The starting design was a nanobody against a PIN domain-containing protein from the DPANN group. Its CDR2 and nearby framework lay along a target helix, while CDR3 reached a neighbouring loop and strand. All structures and binding changes here came from a computational model, not from measurement.

Target sequence: MKILLDTNFILTCTKQKIDLFSELKKEFGNTAIIIPQQVLDELNKLLIKKSLNTTEKTAAKLSLDLIKKNLVFIIDIKTKNVDLGVAKYLNSNNDESFYLATLDRNLKKRIKNQKTKFLTIRNKKRIEIQDKNY

Starting nanobody: QVQLQESGGGLVQAGGSLRLSCAASGSTSGIIQTDWDRQAPGKQRELVATISSSGSTLYADSVKGRFTISRDNAKNTVYLQMNSLKPEDTAVYYCNAWKRDNRYSNKTYWGQGTQVTVSS

Structure prediction before any mutation:
């Protein structure tokens, strides 16, 4: 069982002041956390752009700092389109079980891996397994 | 444990070029990403360029088109080629490497920095 994080899930946790890695450890123990290199690249792009959105830039900086302090495993999904790359990665690993941490309904619809469950954010305080069909 | 040693800094006239090196020694396996940061006097440290283990690169807008980050895996060395230097590029340049530290943690290692001074 592995947990895959997408960009918007990470940023949303940071903006809502959820300690992402503390919550994942509390709920799932020492389950391996994987982050696509392309997700890191998106976060770094937000940090280094002359962005008008100061909140987004601050969230990206805090998110990168938190990621760097924690044990994560980096994978290369071979495409800059994170949604397509994540779907391809999960669908190509049908024999593995995953939690996909995403808020993107369209990405969820692309997942054909029957052993994939989805994580959501509840009440701005908690991360939990999504119980309902999407 | 990883030690990072920067070199290649110095004094150069505006329009000139310098090449910085960041040599990694010790337990260099498992480096996820290497960055160049800089800090000018009285300013906050800022990210200049990054290179991932897969070779993906990103640049700050202020240096894009002038600076190039590269890696020589055989020498465990990351380079920053700085062309068309401007007085505003004057800073202490730091390399840092983010790597898996042990079975339970990742850690960032920093060099001591190298001074780059661009005269007008």
């Amino acid at each position: 069982m592995k947990i895959l994080l997408d960009t918007n899930f990470i940023l949303t946790c940071t903006k809502q002041k959820i300690d992402l890695f503390s919550e994942l450890k509390k709920e799932f123990g020492n389950t391996a956390i994987i982050i696509p290199q392309q997700v890191l690249d998106e976060l770094n792009k937000l940090l280094i752009k002359k962005s008008l959105n100061t909140t987004e830039k601050t969230a990206a900086k805090l998110s990168l700092d938190l990621i760097k302090k924690n044990l994560v495993f980096i994978i290369d999904i071979k495409t800059k389109n994170v949604d397509l790359g994540v779907a391809k990665y999960l669908n190509s690993n049908n024999d593995e079980s995953f939690y996909l941490a995403t808020l993107d309904r369209n990405l969820k619809k692309r997942i054909k891996n029957q052993k994939t469950k989805f994580l959501t954010i509840r009440n701005k305080k908690r991360i939990e397994i999504q119980d309902k069909n999407y | 444990q990883v030690q990072l040693q920067e070199s290649g800094g110095g004094l150069v006239q505006a329009g000139g070029s310098l090449r910085l090196s960041c040599a990694a020694s010790g337990s260099t396996s498992g480096i996820i990403q290497t960055d160049w940061d800089r800090q000018a006097p009285g300013k906050q440290r800022e990210l200049v360029a990054t290179i991932s283990s897969s070779g993906s690169t990103l640049y700050a807008d202020s240096v894009k088109g002038r600076f190039t980050i590269s890696r020589d895996n055989a020498k465990n060395t990351v380079y920053l080629q700085m062309n068309s230097l401007k007085p505003e590029d004057t800073a202490v340049y730091y390399c840092n490497a983010w790597k898996r530290d042990n079975r339970y943690s990742n850690k960032t290692y920093w060099g001591q920095g190298t001074q780059v001074t661009v005269s007008s």

Numbering is sequential along each chain, with no antibody scheme applied. Binder L58 rested on target D41, N44 and K45, and binder D35 formed a salt bridge with target K68. Binder W98 lay against target L40, I67, K68, V72 and I74. Each step was compared with the parent sequence, the best design up to then.

## Step 1: CDR2 and CDR3

Given L58->N + R103->E + S105->T, the variant was expected to bind far less well than the parent sequence. No reliable pose emerged. Binder R103 and S105 had only grazed target L71, so losing the hydrophobic L58 against the helix was a plausible, unisolated cause.

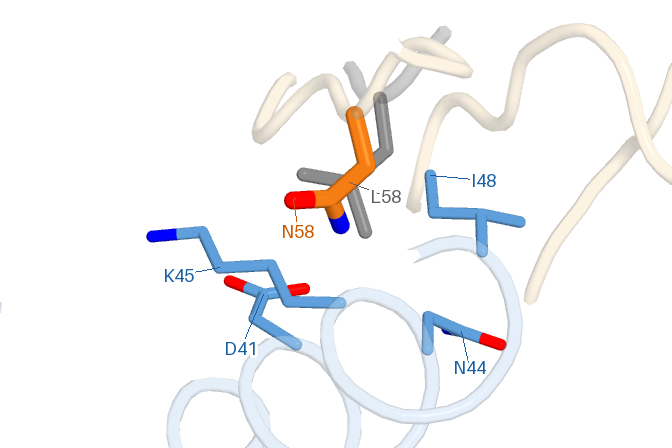
L58->N near target D41, N44, K45 and I48, with the old side chain gray, the new one orange and target residues blue. Here and below, any dashes link polar atoms that lie close in one sampled model; the text goes by what most predictions agree on, which may be fewer bonds.

## Step 2: Position 104

With Y104->S, predicted affinity held about steady. Both side chains merely brushed target L71, suggesting that the ring contributed little here. The parent sequence was kept.

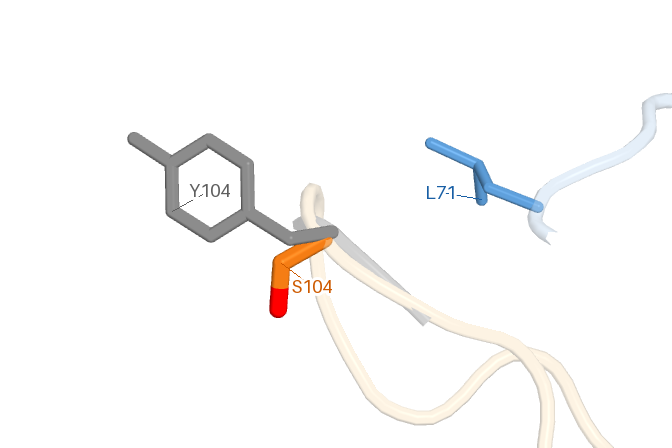
Y104->S beside target L71.

## Step 3: All three CDRs

Against the parent sequence, D35->N + Y59->L + N106->E likely lost heavily on binding. The model could not place the variant with confidence. It removed both the charge that paired with target K68 and the amide residue that hydrogen-bonded to the backbone of target N70 and V72; either could have mattered.

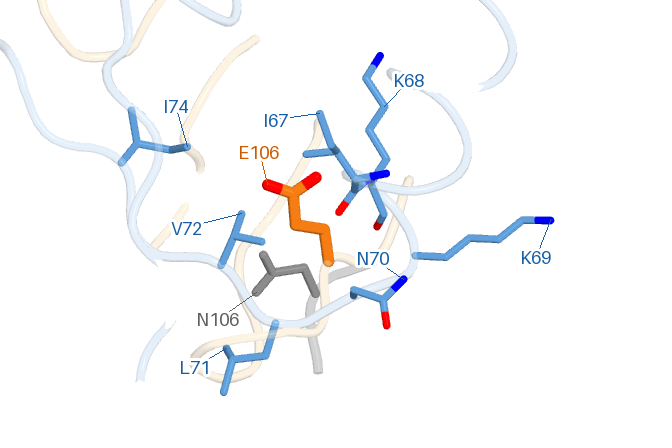
N106->E overlaid on the parent pose, near target N70, L71 and V72.

## Step 4: Position 103

Our calculations indicated that R103->W disfavored complex formation. The pose became uncertain, which the arginine's faint contact with target L71 did not explain.

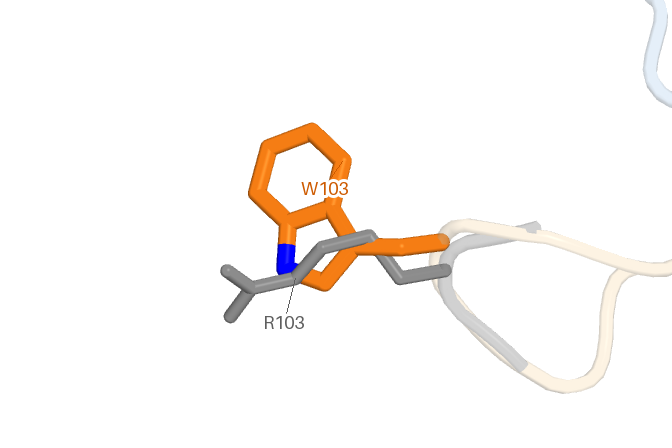
R103->W, with no target residue close enough to draw.

## Step 5: CDR1 and CDR3

Given D35->Y + W98->Y + N102->S + Y104->S, the variant was expected to surpass the parent sequence in binding. Binder Y35 traded the salt bridge for hydrogen bonds and close contact with both target N44 and K68, as suits a ring tipped with a hydroxyl. The smaller Y98 kept only target L40 and K68, while S102 and S104 made little or no contact.

Binder Q33 gained a hydrogen bond to target Q37, whereas contacts from binder S52 and S56, and the bond from N106 to target N70, lapsed. No replacement could be credited alone, and all four were carried forward.

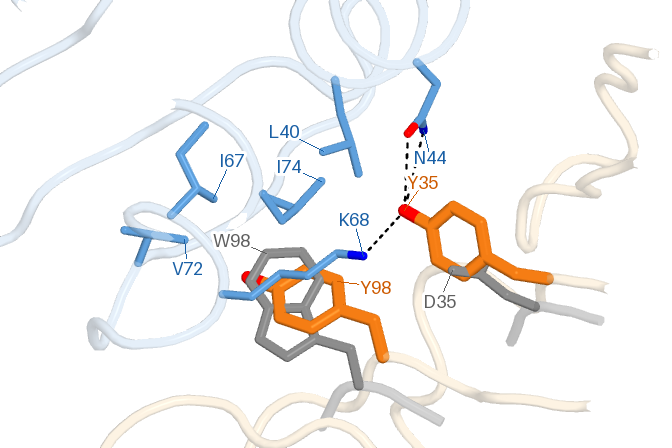
W98->Y + D35->Y among target L40, N44, I67, K68, V72 and I74.

## Step 6: Position 35

With Y35->Q, predicted affinity fell steeply. No dependable pose remained. Glutamine can also hydrogen-bond, so the tyrosine's reach and flat surface against target N44 and K68 probably mattered.

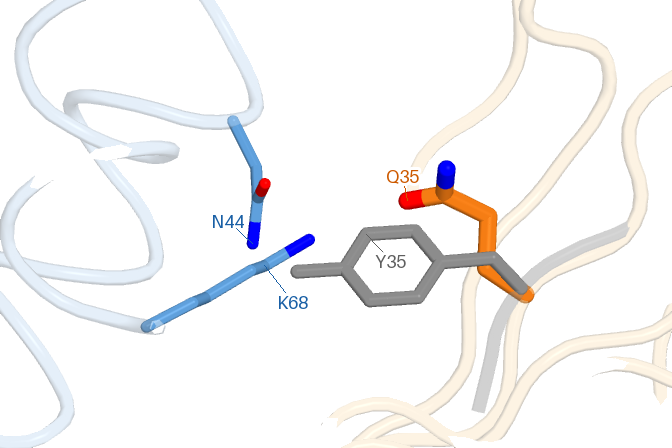
Y35->Q overlaid on the parent pose, beside target N44 and K68.

## Step 7: CDR2 and CDR3

Against the parent sequence, S54->R + S56->L + Y98->S + R100->N likely lost by a wide margin on binding. The arrangement was unresolved. Neither original serine had held a steady contact, but shortening binder Y98 and R100 may have uncovered target L40, K68 and F73.

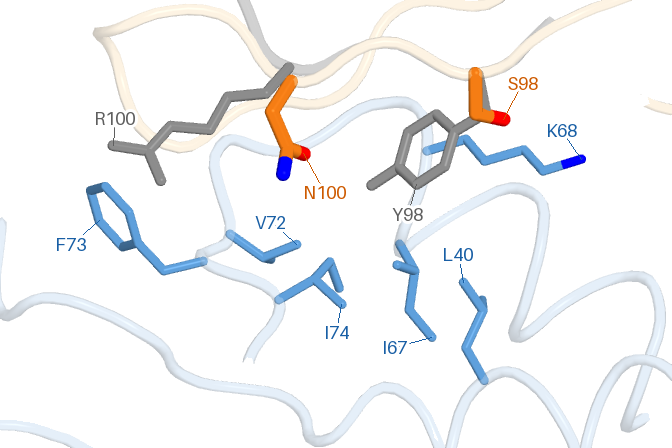
R100->N + Y98->S overlaid on the parent pose, near target L40, K68 and F73.

## Step 8: Position 58

Our calculations indicated that L58->Y strongly disfavored complex formation. Leucine had fitted against target N44, K45 and I48, whereas tyrosine gave no trustworthy pose. Its rigid ring may have been too large for that spot.

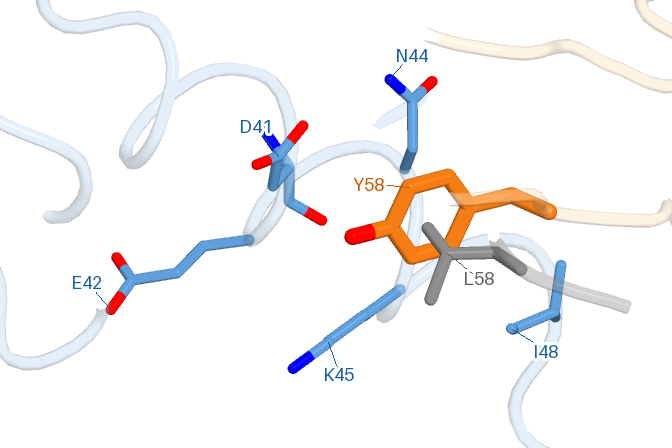
L58->Y beside target D41, N44, K45 and I48.

## Step 9: Position 100

Given R100->I, the variant was expected to fall far short of the parent sequence in binding. The contact moved from target F73 to I74. Arginine's long, charged side chain can lie along an aromatic ring, a fit that isoleucine apparently could not replace.

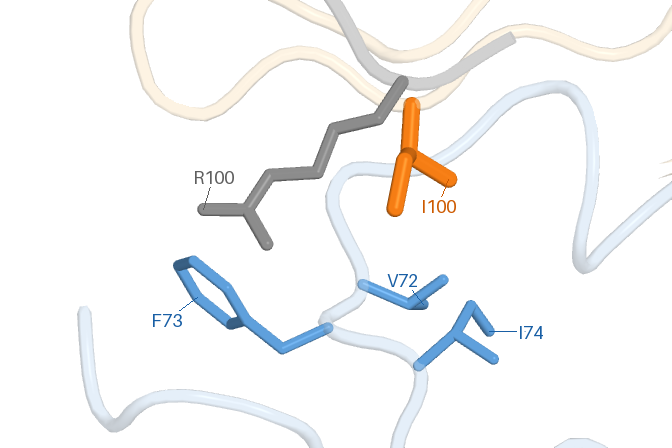
R100->I beside target V72, F73 and I74.

## Step 10: CDR2 and CDR3

With S56->N + D101->E + S105->D, predicted affinity fell. Binder N56 grazed target D41, position 101 lost its light touch on target L71, and D105 settled against target N70. These small shifts offered no clear explanation.

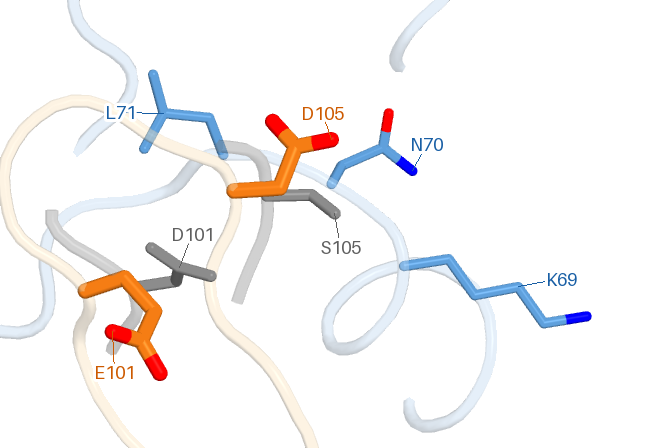
S105->D + D101->E near target K69, N70 and L71.

## Step 11: Position 107

Against the parent sequence, K107->R likely won on binding. The lysine had brushed target K68 and the arginine made no lasting contact, so the contacts left the gain unexplained. R107 was carried forward.

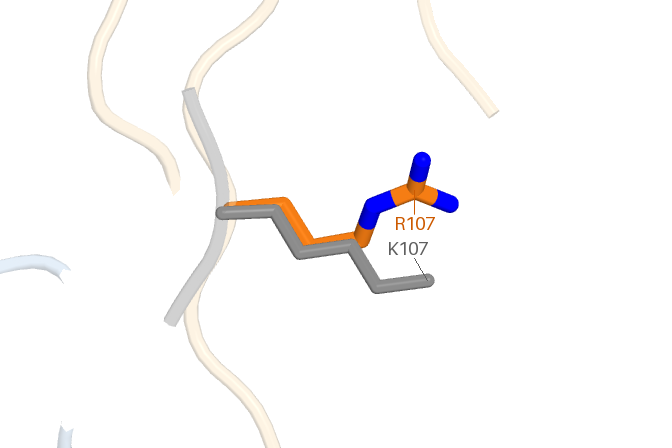
K107->R, with no target residue within drawing range.

## Step 12: Position 56

Our calculations indicated that S56->K strongly disfavored complex formation. The lysine turned a marginal contact with target D41 into a salt bridge, but the pose shifted and binder A60 left target I48. The new charge pair may have come at the expense of the wider fit.

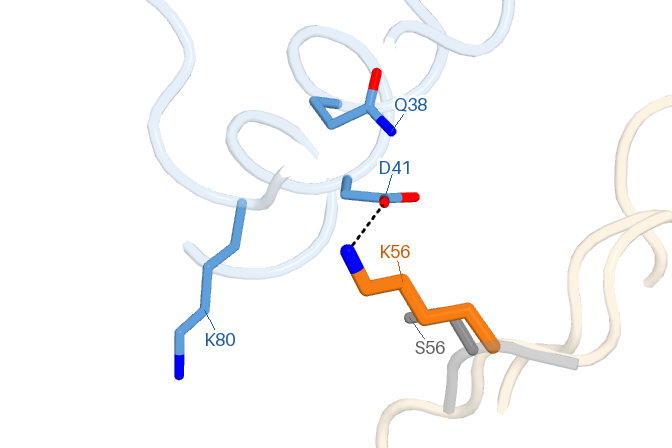
S56->K near target Q38, D41 and K80.

## Step 13: CDR1 and CDR3

Given Q33->N + Y98->W + N106->W, the variant was expected to bind much less well than the parent sequence. It had no credible pose. Binder Q33 and N106 had hydrogen-bonded to target Q37 and the V72 backbone, and a shorter amide and a bulky ring may have broken those links. W98 had been accommodated in the starting design.

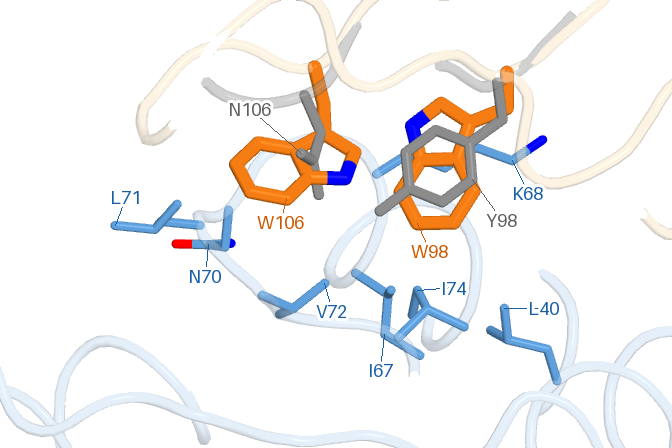
Y98->W + N106->W near target K68, N70, L71 and V72.

## Step 14: CDR2 and CDR3

With S56->R + Y98->Q + R100->F, predicted affinity dropped sharply. The binder's placement became doubtful. It had lost the ring against target K68 and the arginine near target F73, but the three effects could not be separated.

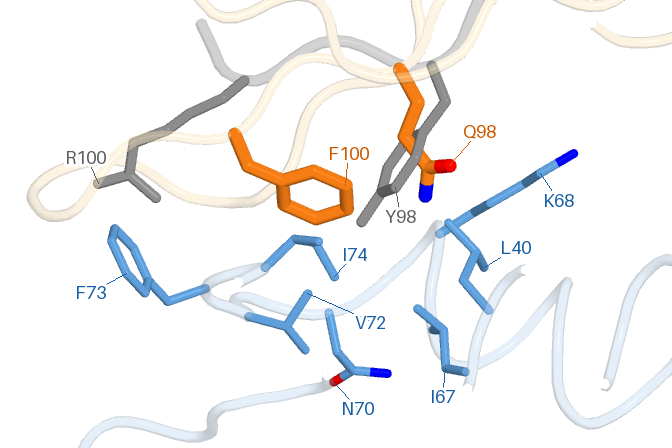
Y98->Q + R100->F near target L40, K68 and F73.

## Step 15: CDR2 and CDR3

Against the parent sequence, S56->K + Y59->E + S104->Y likely won on binding. Binder K56 again paired with target D41, while E59 and Y104, like their predecessors, only skimmed target I48 and L71. Binder L47 gained contact with target L47, and binder T50 with target N44, although binder R45 came near the like-charged target K61.

Since K56 alone had fared badly, one or both companions seemed to make it workable. All three were carried forward.

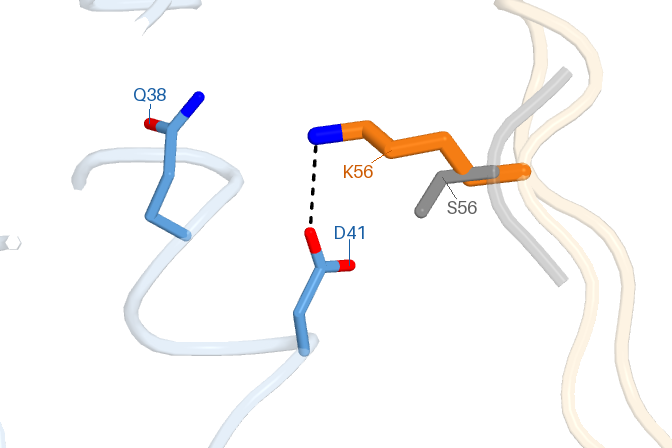
S56->K beside target Q38 and D41.

## Step 16: CDR1 and CDR2

Our calculations indicated that Y35->H + T50->V + E59->D strongly disfavored complex formation. No convincing pose was found. Binder Y35 and T50 had both met target N44, and the shorter histidine perhaps could not span N44 and K68, though it was never tried alone.

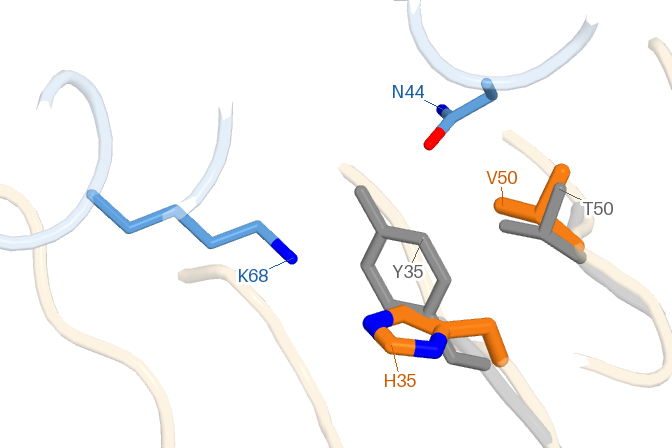
Y35->H + T50->V overlaid on the parent pose, beside target N44 and K68.

## Step 17: Position 59

Given E59->F, the variant was expected to fall well below the parent sequence in binding. Both residues just grazed target I48, but binder T50 lost target N44 and binder R45 moved away from target K61. The effect seemed indirect and echoed step 12, where K56 was also accompanied by an aromatic residue at 59.

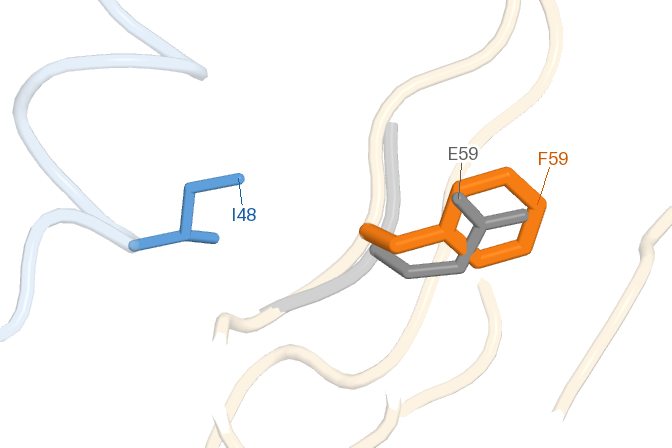
E59->F beside target I48.

## Step 18: Position 35

With Y35->L, predicted affinity fell a long way. The model gave no settled pose. Leucine offered hydrophobic surface, but lacked the ring and could not make tyrosine's hydrogen bonds to target N44 and K68.

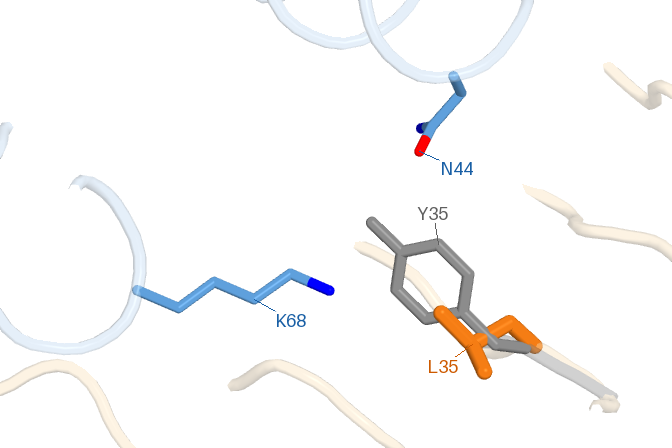
Y35->L overlaid on the parent pose, beside target N44 and K68.

## What the target wants

The best design came from step 15 and differed from the start by D35->Y + S56->K + Y59->E + W98->Y + N102->S + K107->R. It was predicted to bind far better than the start, with moderate confidence in its interface.

Final nanobody: QVQLQESGGGLVQAGGSLRLSCAASGSTSGIIQTYWDRQAPGKQRELVATISSSGKTLEADSVKGRFTISRDNAKNTVYLQMNSLKPEDTAVYYCNAYKRDSRYSNRTYWGQGTQVTVSS

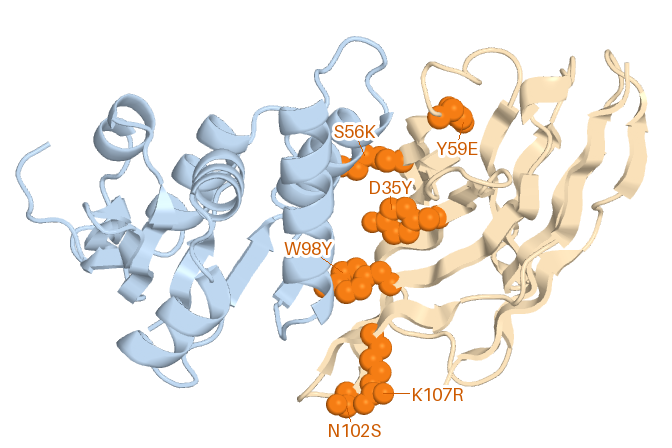
The whole final complex, with the target pale blue, the binder pale orange and side chains that differ from the start as orange spheres.

The predictions favored tyrosine at binder position 35, combining a ring with hydrogen bonds to target N44 and K68. They also favored leucine at 58 against the helix and arginine at 100 beside target F73. An aromatic residue at 98 near target K68, and the hydrogen-bonding amides Q33 and N106, looked useful but were only varied in combinations. Binder L47, A60 and D61 met the helix end around target I48 and were never varied. Arginine was preferred to lysine at 107, for no evident reason.

The predictions argued against glutamine or leucine at 35, tyrosine at 58, isoleucine at 100 and tryptophan at 103. Lysine at 56, paired with target D41, was favored only alongside E59 and Y104, so that salt bridge is best not introduced alone or combined with an aromatic residue at 59.